The starting design was a helical minibinder of 86 residues, set against the strands and loops of a DUF3224 domain-containing protein from Pseudoalteromonas. All structures and binding effects described here were computed, not measured.

Target sequence: MSKFTIESWQENDVMKGKNTQASLRSAVIKKHYVGVLQGTSVTHYSLYYLPNGSATFTGIEVFTGQYQASEGSISLLHEGLFEHGEAKGALTVIEGSGTEQLKTISGTAHFCAGEQKEHELHTHFSL

Starting design: QLSPEAQELIRLYQRLRKQTGSQEEQIRMMRRLARLIRRLAAELGEEEDFAEVDNIDFSRFTIQAHLLIYFLAREIIERLEARAAQ

Computed backbone of the complex, before any changes:
Amino acid sequence: MSKFTIESWQENDVMKGKNTQASLRSAVIKKHYVGVLQGTSVTHYSLYYLPNGSATFTGIEVFTGQYQASEGSISLLHEGLFEHGEAKGALTVIEGSGTEQLKTISGTAHFCAGEQKEHELHTHFSL
Amino acid sequence: QLSPEAQELIRLYQRLRKQTGSQEEQIRMMRRLARLIRRLAAELGEEEDFAEVDNIDFSRFTIQAHLLIYFLAREIIERLEARAAQ
């Protein structure tokens, strides 16, 4: 099990809606992981907000640190949705992106970030 | 029994979670929630645990602001309910 905290979240407009009903934004998010993943990451998202504030997001996260006892980096493709007070993401390891001891890393992960102090990432990785 | 302000906090929290209405309406609810959290934390003598509420950027709707206000609201609701059970 891995838990993460958000260390920073910087969001910028890419295209504002004419009457602010919807907008395309970008975000750079830095996370700290403890558990099965131990280290830090940077994520770059494209976010599309609907008028009611629900959002669809996609992006790439680059994690650096350890998976279990193996050192290296892992790059992850994100697809996600914010609605009903929860941000949910489905993640896929970008094939060929692992480095060092993680060169052969593959698999998927998911999260549901809601009202928790720390958020859980559920990993299904293989070396 | 919970105070009128605590009851209002719970109602706003529940309504905000539904994400109905415009982003602007939701921002107004989040600002009101932030004020209630600060006041109720002071009444509990727990201001430090909720001080981050003053740093949330409500100039526009963001996922980060929404998740953070939800976390702080749930935290103070739990403490208010625990106090009432004593």

Binder F61, in a loop, and I63, in helix 4, rested on an aromatic patch formed by target W9, Y49 and F82. Binder Q19, Q23 and Q26 hydrogen-bonded to the target backbone around N52 and H84. Further along helix 4, L67, F71 and R74 followed the target segment from A113 to K117, where binder Y13, R17 and R74 converged on target E115. Below, residues belong to the binder unless marked as the target's.

## Mutant 1: S22Y, I63A

With S22Y and I63A, the mutant was predicted to come out far behind the starting design. Alanine kept the backbone hydrogen bond to target Y49 and contact with target F82, but no longer lay against target W9 and Y49. Y22 added contact with target T20 and P51. Lost aromatic coverage was the likelier cause, although the changes were not separated. The start remained the working design.

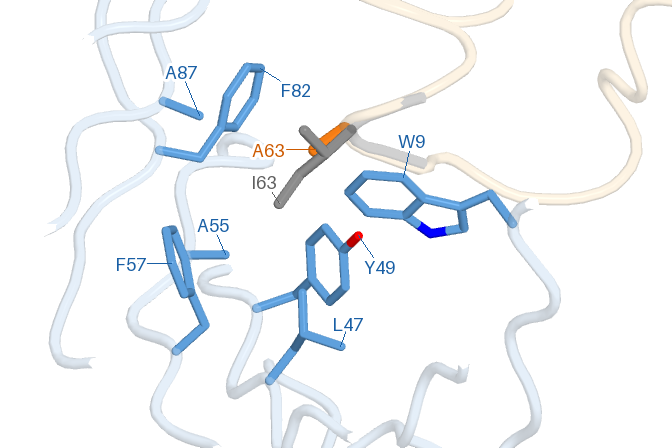
I63A beside target W9, Y49 and F82, with the old side chain gray, the new one orange and target residues blue. Throughout, dashed lines are the polar contacts of just the one model drawn; the text follows the consensus of the predictions, so the two can differ.

## Mutant 2: Y70S

When Y70S was introduced, predicted binding improved, and the change was carried forward. The helix 4 tyrosine had leaned on target G85, whereas serine only grazed target E115. Q19 gained a hydrogen bond to the backbone of target N52, so removing the ring may have let the neighbouring loops settle together.

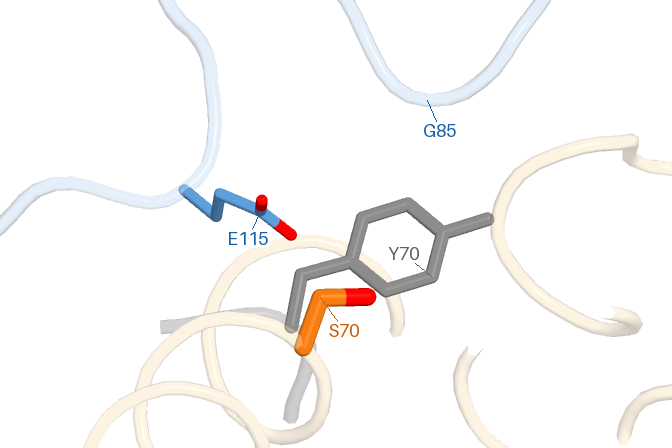
Y70S with target G85 and E115.

## Mutant 3: Q64M, R74E

Under Q64M and R74E, the modelled interface became much weaker. M64 reached target I6 as well as W9, but E74 replaced a salt bridge and a backbone hydrogen bond to target E115 with a nearby like charge. Y13 also lost hold of that glutamate. Repulsion plausibly outweighed any added packing, and neither change was kept.

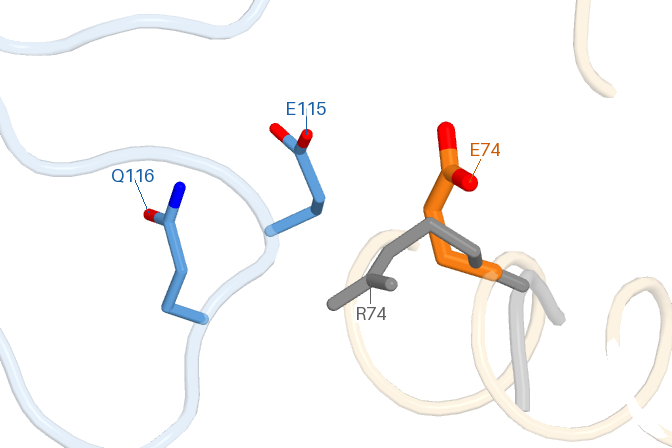
R74E with target E115 and Q116.

## Mutant 4: F61A, L67Y, R74K

The combination of F61A, L67Y and R74K was predicted to fall far behind the working design. The binder could not be placed reliably, so its new contacts were unknown. The replaced residues had engaged the aromatic patch and target G114 and E115, and any of the changes could have contributed.

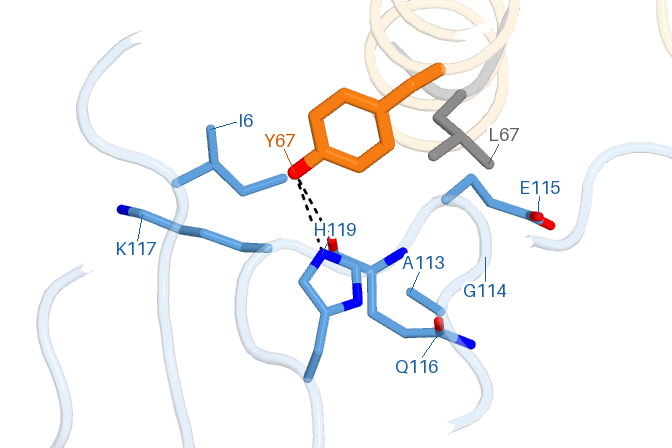
L67Y, in an uncertain placement, with target G114, E115, Q116 and H119.

## Mutant 5: R17K

Introducing R17K left predicted binding essentially unchanged, and it was not adopted. In the working design, this helix 1 arginine only brushed target H84, G85 and E115, while lysine formed a salt bridge with the glutamate. Surface ion pairs often yield little, because both partners must give up favorable contact with water.

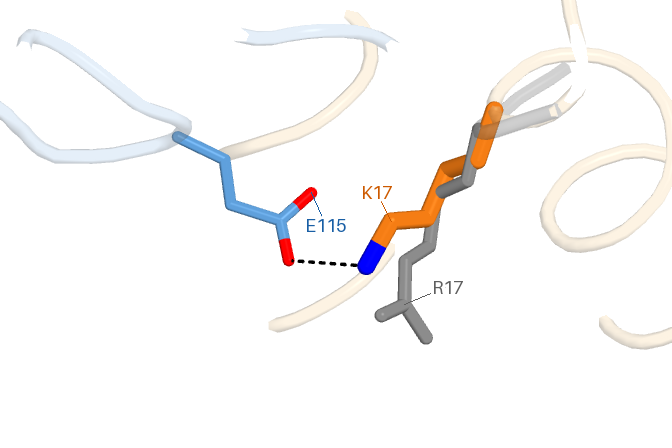
R17K with target E115.

## Mutant 6: Q64G, F71Y

Under Q64G and F71Y, the computed interface became stronger, and both entered the working design. Glycine gave up most contact with target W9, while tyrosine lay along target E115, Q116 and K117 as phenylalanine had. Q23 gained a hydrogen bond to target R25, and L67 shifted from target F82 to A113. A small reseating may have helped, but neither change could be credited alone.

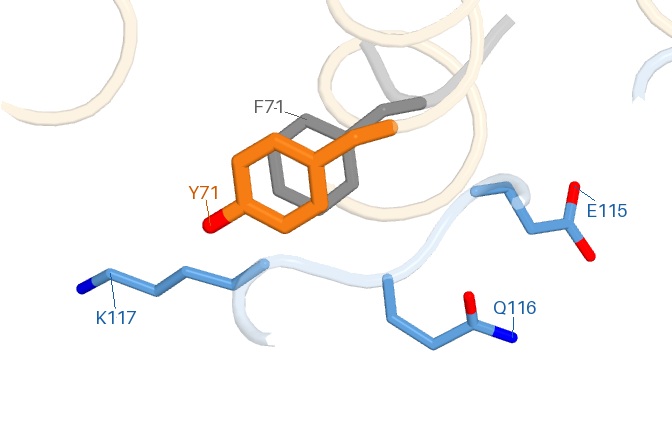
F71Y with target E115, Q116 and K117.

## Mutant 7: L67Y

Tested alone, L67Y came out far behind the working design in the prediction. Leucine had fitted against target A113 and G114. Tyrosine left target A113, reached target E115 and H119, and hydrogen-bonded to that histidine and the backbone of target Q116. These richer contacts did not explain the loss, though the ring may have been too bulky for the site.

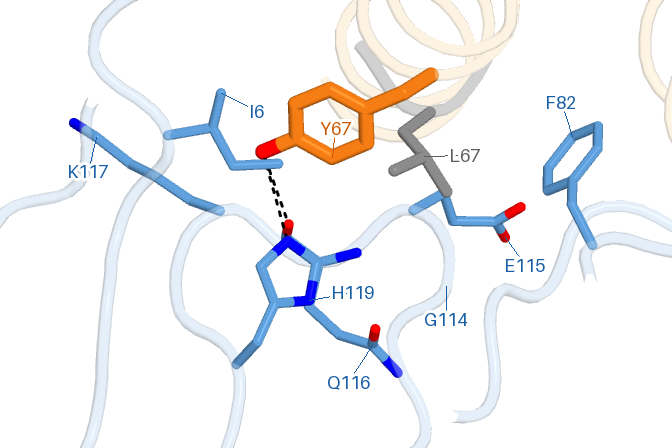
L67Y with target G114, E115, Q116 and H119.

## Mutant 8: Q23H, G64K, S70P

When Q23H, G64K and S70P were introduced, predicted binding weakened greatly. Histidine lacked glutamine's hydrogen bonds to target R25 and L50, and Q19 drew away from target F82 and E83, although K64 bonded to the backbone of target W9. P70 touched target E115, but proline cannot donate a helical hydrogen bond and may have distorted helix 4.

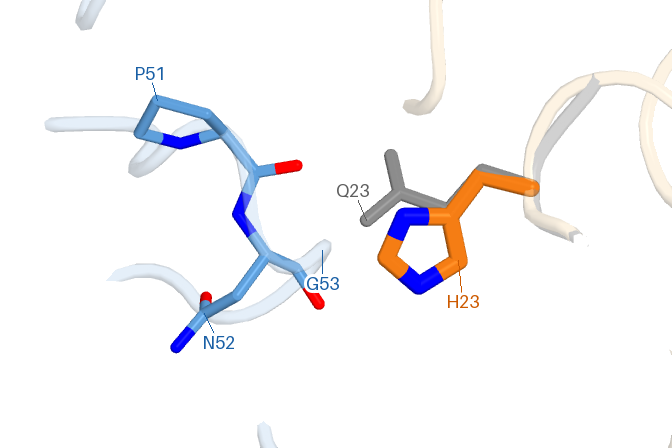
Q23H with target P51, N52 and G53, the old binder superimposed on the new pose.

## Mutant 9: T62A, I63R, R74K

Under T62A, I63R and R74K, the interface was predicted to become much weaker, and no dependable arrangement of the complex emerged. T62 had touched target E11, I63 the aromatic patch and R74 target E115. Burying a charge in place of I63 was a plausible liability, but there were no trustworthy contacts to confirm it.

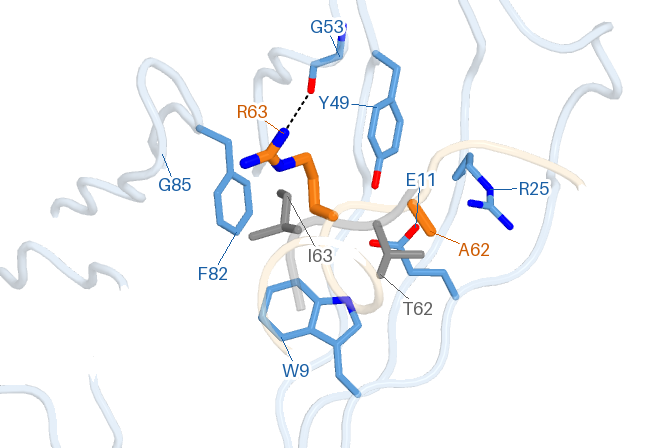
I63R and T62A, in an uncertain placement, with target W9, E11, Y49 and F82.

## Mutant 10: K18Y, I63T

With K18Y and I63T, the mutant was computed to trail the working design by a wide margin. K18 had scarcely reached target H84, and Y18 found no stable partner. Threonine still touched target W9 and F82 and added hydrogen bonds to target E11 and Y49, but lost the packing against that tyrosine. As with I63A, the patch appeared to prefer a larger nonpolar side chain.

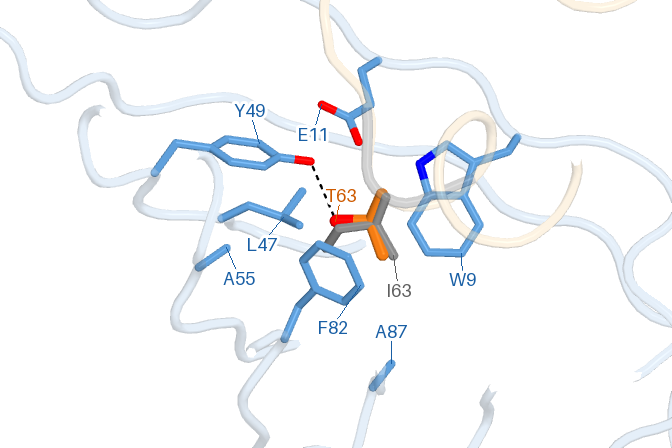
I63T with target W9, E11, Y49 and F82.

## Mutant 11: R60E, Y71A

When R60E and Y71A were introduced, modelled binding stayed about the same, and neither was kept. R60 had paired with target D13 while lying near the like charge of target R25; glutamate reversed that arrangement. A71 lost contact with target E115 but retained target Q116 and K117, and binder E52 gained a salt bridge to that lysine. Gains and losses may have cancelled.

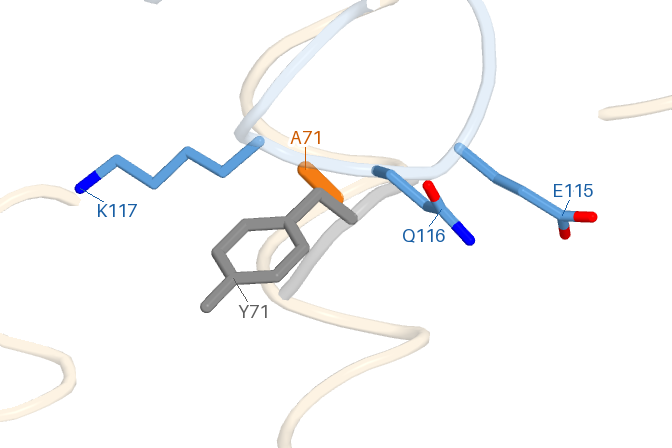
Y71A with target E115, Q116 and K117.

## Mutant 12: S22T

Under S22T, the predicted interface became neither stronger nor weaker, and serine stayed. Either residue at this loop position merely skimmed target P51, so the extra methyl group apparently had little to engage.

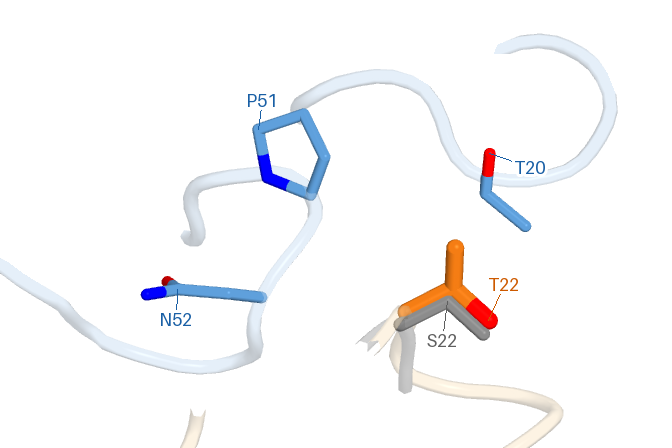
S22T with target T20, P51 and N52.

## Mutant 13: Y13K, R17K, G21E

Together, Y13K, R17K and G21E were predicted to come out ahead of the working design, and all were carried forward. K13 replaced tyrosine's hydrogen bond to target E115 with a salt bridge, while K17 gave up the bridge that R17 had by then formed there. E21 lay loosely near target P51 and N52, and the K18 backbone gained a hydrogen bond to target H84. The benefit could not be assigned to one change.

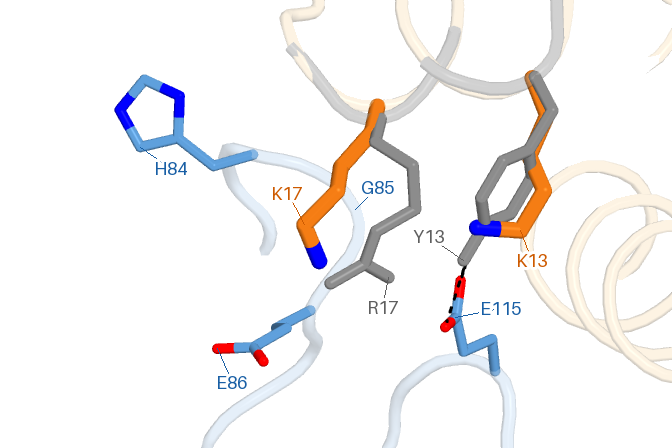
R17K and Y13K with target H84, G85, E86 and E115.

## Mutant 14: Q23N

When Q23N was introduced, predicted binding weakened sharply. From helix 2, glutamine had hydrogen-bonded to target R25 and the backbone of target Q21 and L50, and nestled against target Q21, P51 and G53. Asparagine, a methylene shorter, lost these contacts, keeping the main-chain bond to target P51 and adding a bond to target G53. F61 also lost its backbone bond to target R25. Reach and packing therefore seemed important here.

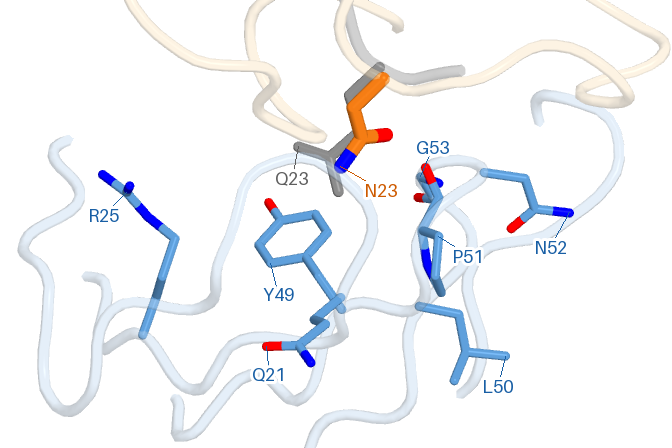
Q23N with target Q21, R25, L50, P51 and G53.

## Mutant 15: Q23M, Y71E

Under Q23M and Y71E, the computed strength of the interface held level, and the working design stood. Methionine lacked glutamine's side-chain hydrogen bonds but, unlike asparagine, stayed against target P51 and G53, suggesting that fit mattered more than the amide. E71 traded contact with target E115 and Q116 for a salt bridge to target K117, which could also have offset a loss.

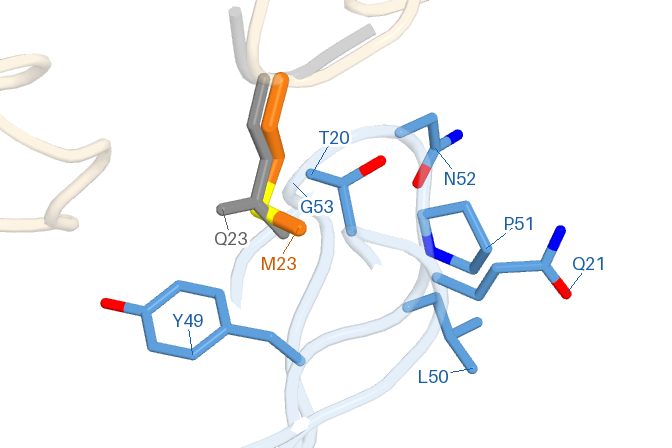
Q23M with target Q21, L50, P51 and G53.

## Mutant 16: E24Q, H66M, S70K

With E24Q, H66M and S70K, the mutant was predicted to fall behind the working design. Position 24 lost a faint contact with target Q21, and M66 met target F82 as histidine had. K70 added a hydrogen bond to the backbone of target G85, while K18 lost its bond to target H84. Renewed bulk at position 70 may have been unfavorable, in keeping with Y70S.

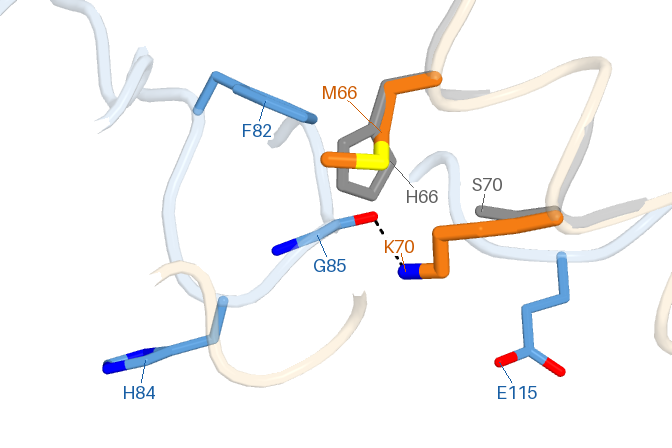
S70K and H66M with target F82, H84, G85 and E115.

## Mutant 17: E24K, F61Q, R74N

Introducing E24K, F61Q and R74N greatly weakened predicted binding. Q61 kept the backbone bond to target R25 but lost the ring's contacts with target Y49, G53 and F82. N74 no longer bonded to the backbone of target E115, and K24 had no lasting contact. Hydrogen bonds from K18, Q19 and Q23 also disappeared, perhaps because the ring had helped seat that region.

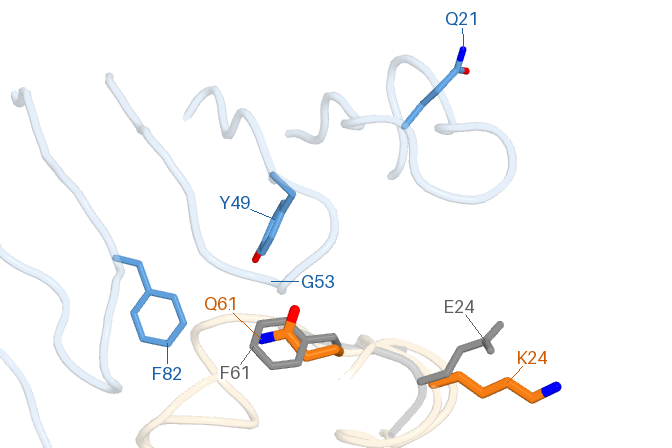
F61Q and E24K with target Q21, Y49, G53 and F82.

## Mutant 18: Q19R, E21L, F61E

Under Q19R, E21L and F61E, the modelled interface became far weaker. Q19 had linked the target loops bearing N52 and H84 through hydrogen bonds, whereas arginine hardly reached the histidine. E61 left the site formed by target Y49, G53 and F82. New main-chain bonds from L21 to target N52 and G53 apparently could not compensate.

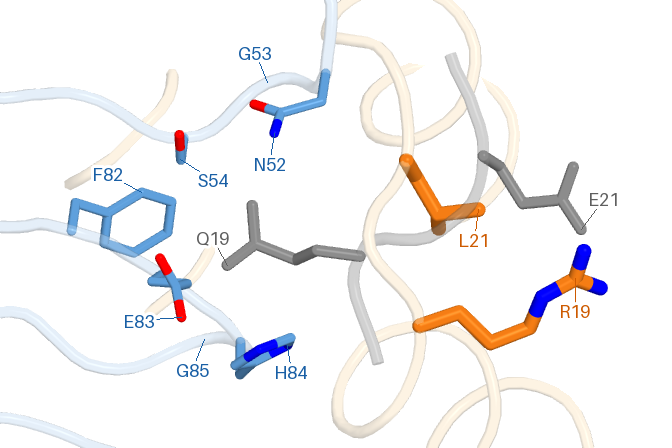
Q19R and E21L with target N52, G53, F82 and H84.

## Mutant 19: R60H, Y71E

With R60H and Y71E, the mutant was predicted to come out level with the working design and was not adopted. Histidine rested against target R25, removing both the repulsion there and the salt bridge to target D13. E71 touched only target K117. Hydrogen bonds to target R25 and H84 were lost elsewhere without evident net cost.

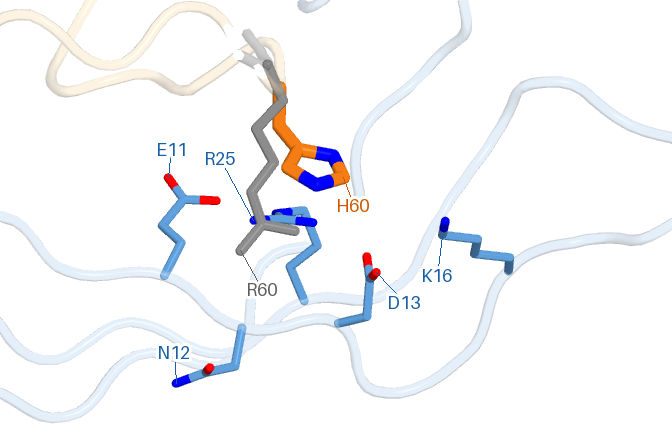
R60H with target E11, D13 and R25.

## What the predictions favored

The best design overall was mutant 13, which carried Y13K, R17K, G21E, Q64G, Y70S and F71Y. It was predicted to bind far better than the start, with a confidently modelled interface.

Final design: QLSPEAQELIRLKQRLKKQTESQEEQIRMMRRLARLIRRLAAELGEEEDFAEVDNIDFSRFTIGAHLLISYLAREIIERLEARAAQ

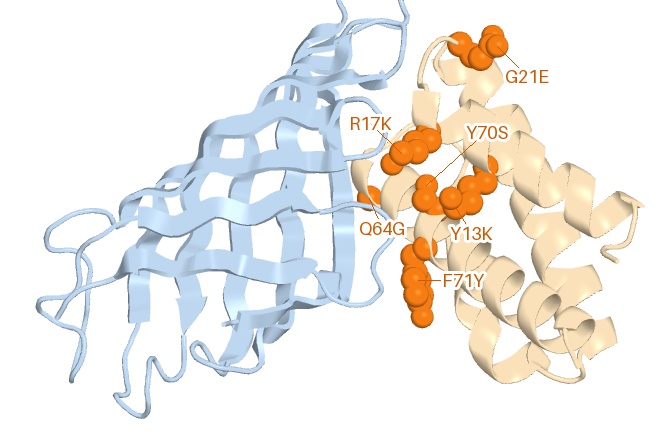
The final complex, with the target pale blue, the binder pale orange and side chains that differ from the start as orange spheres.

The predictions favored a nonpolar centre over target W9, Y49 and F82, with an aromatic ring at binder position 61 and isoleucine at 63. Every mutant with a smaller, polar or charged replacement there fared far worse, although each carried other changes. Beside that centre, they favored Q19 bridging the target loops and a long, unbranched side chain at 23, either glutamine or possibly methionine, against target P51 and G53.

Along helix 4, the preferred residues were leucine at 67, a small serine at 70 and arginine at 74, which joined K13 in placing positive charge near target E115. Positions 17, 22, 60 and 71 appeared tolerant. The clearest things to avoid were tyrosine at 67 and the shorter asparagine at 23. Combined changes also argued against an acid at 74, arginine at 19, and proline or lysine at 70. Added hydrogen bonds did not rescue predicted binding when the central packing was lost.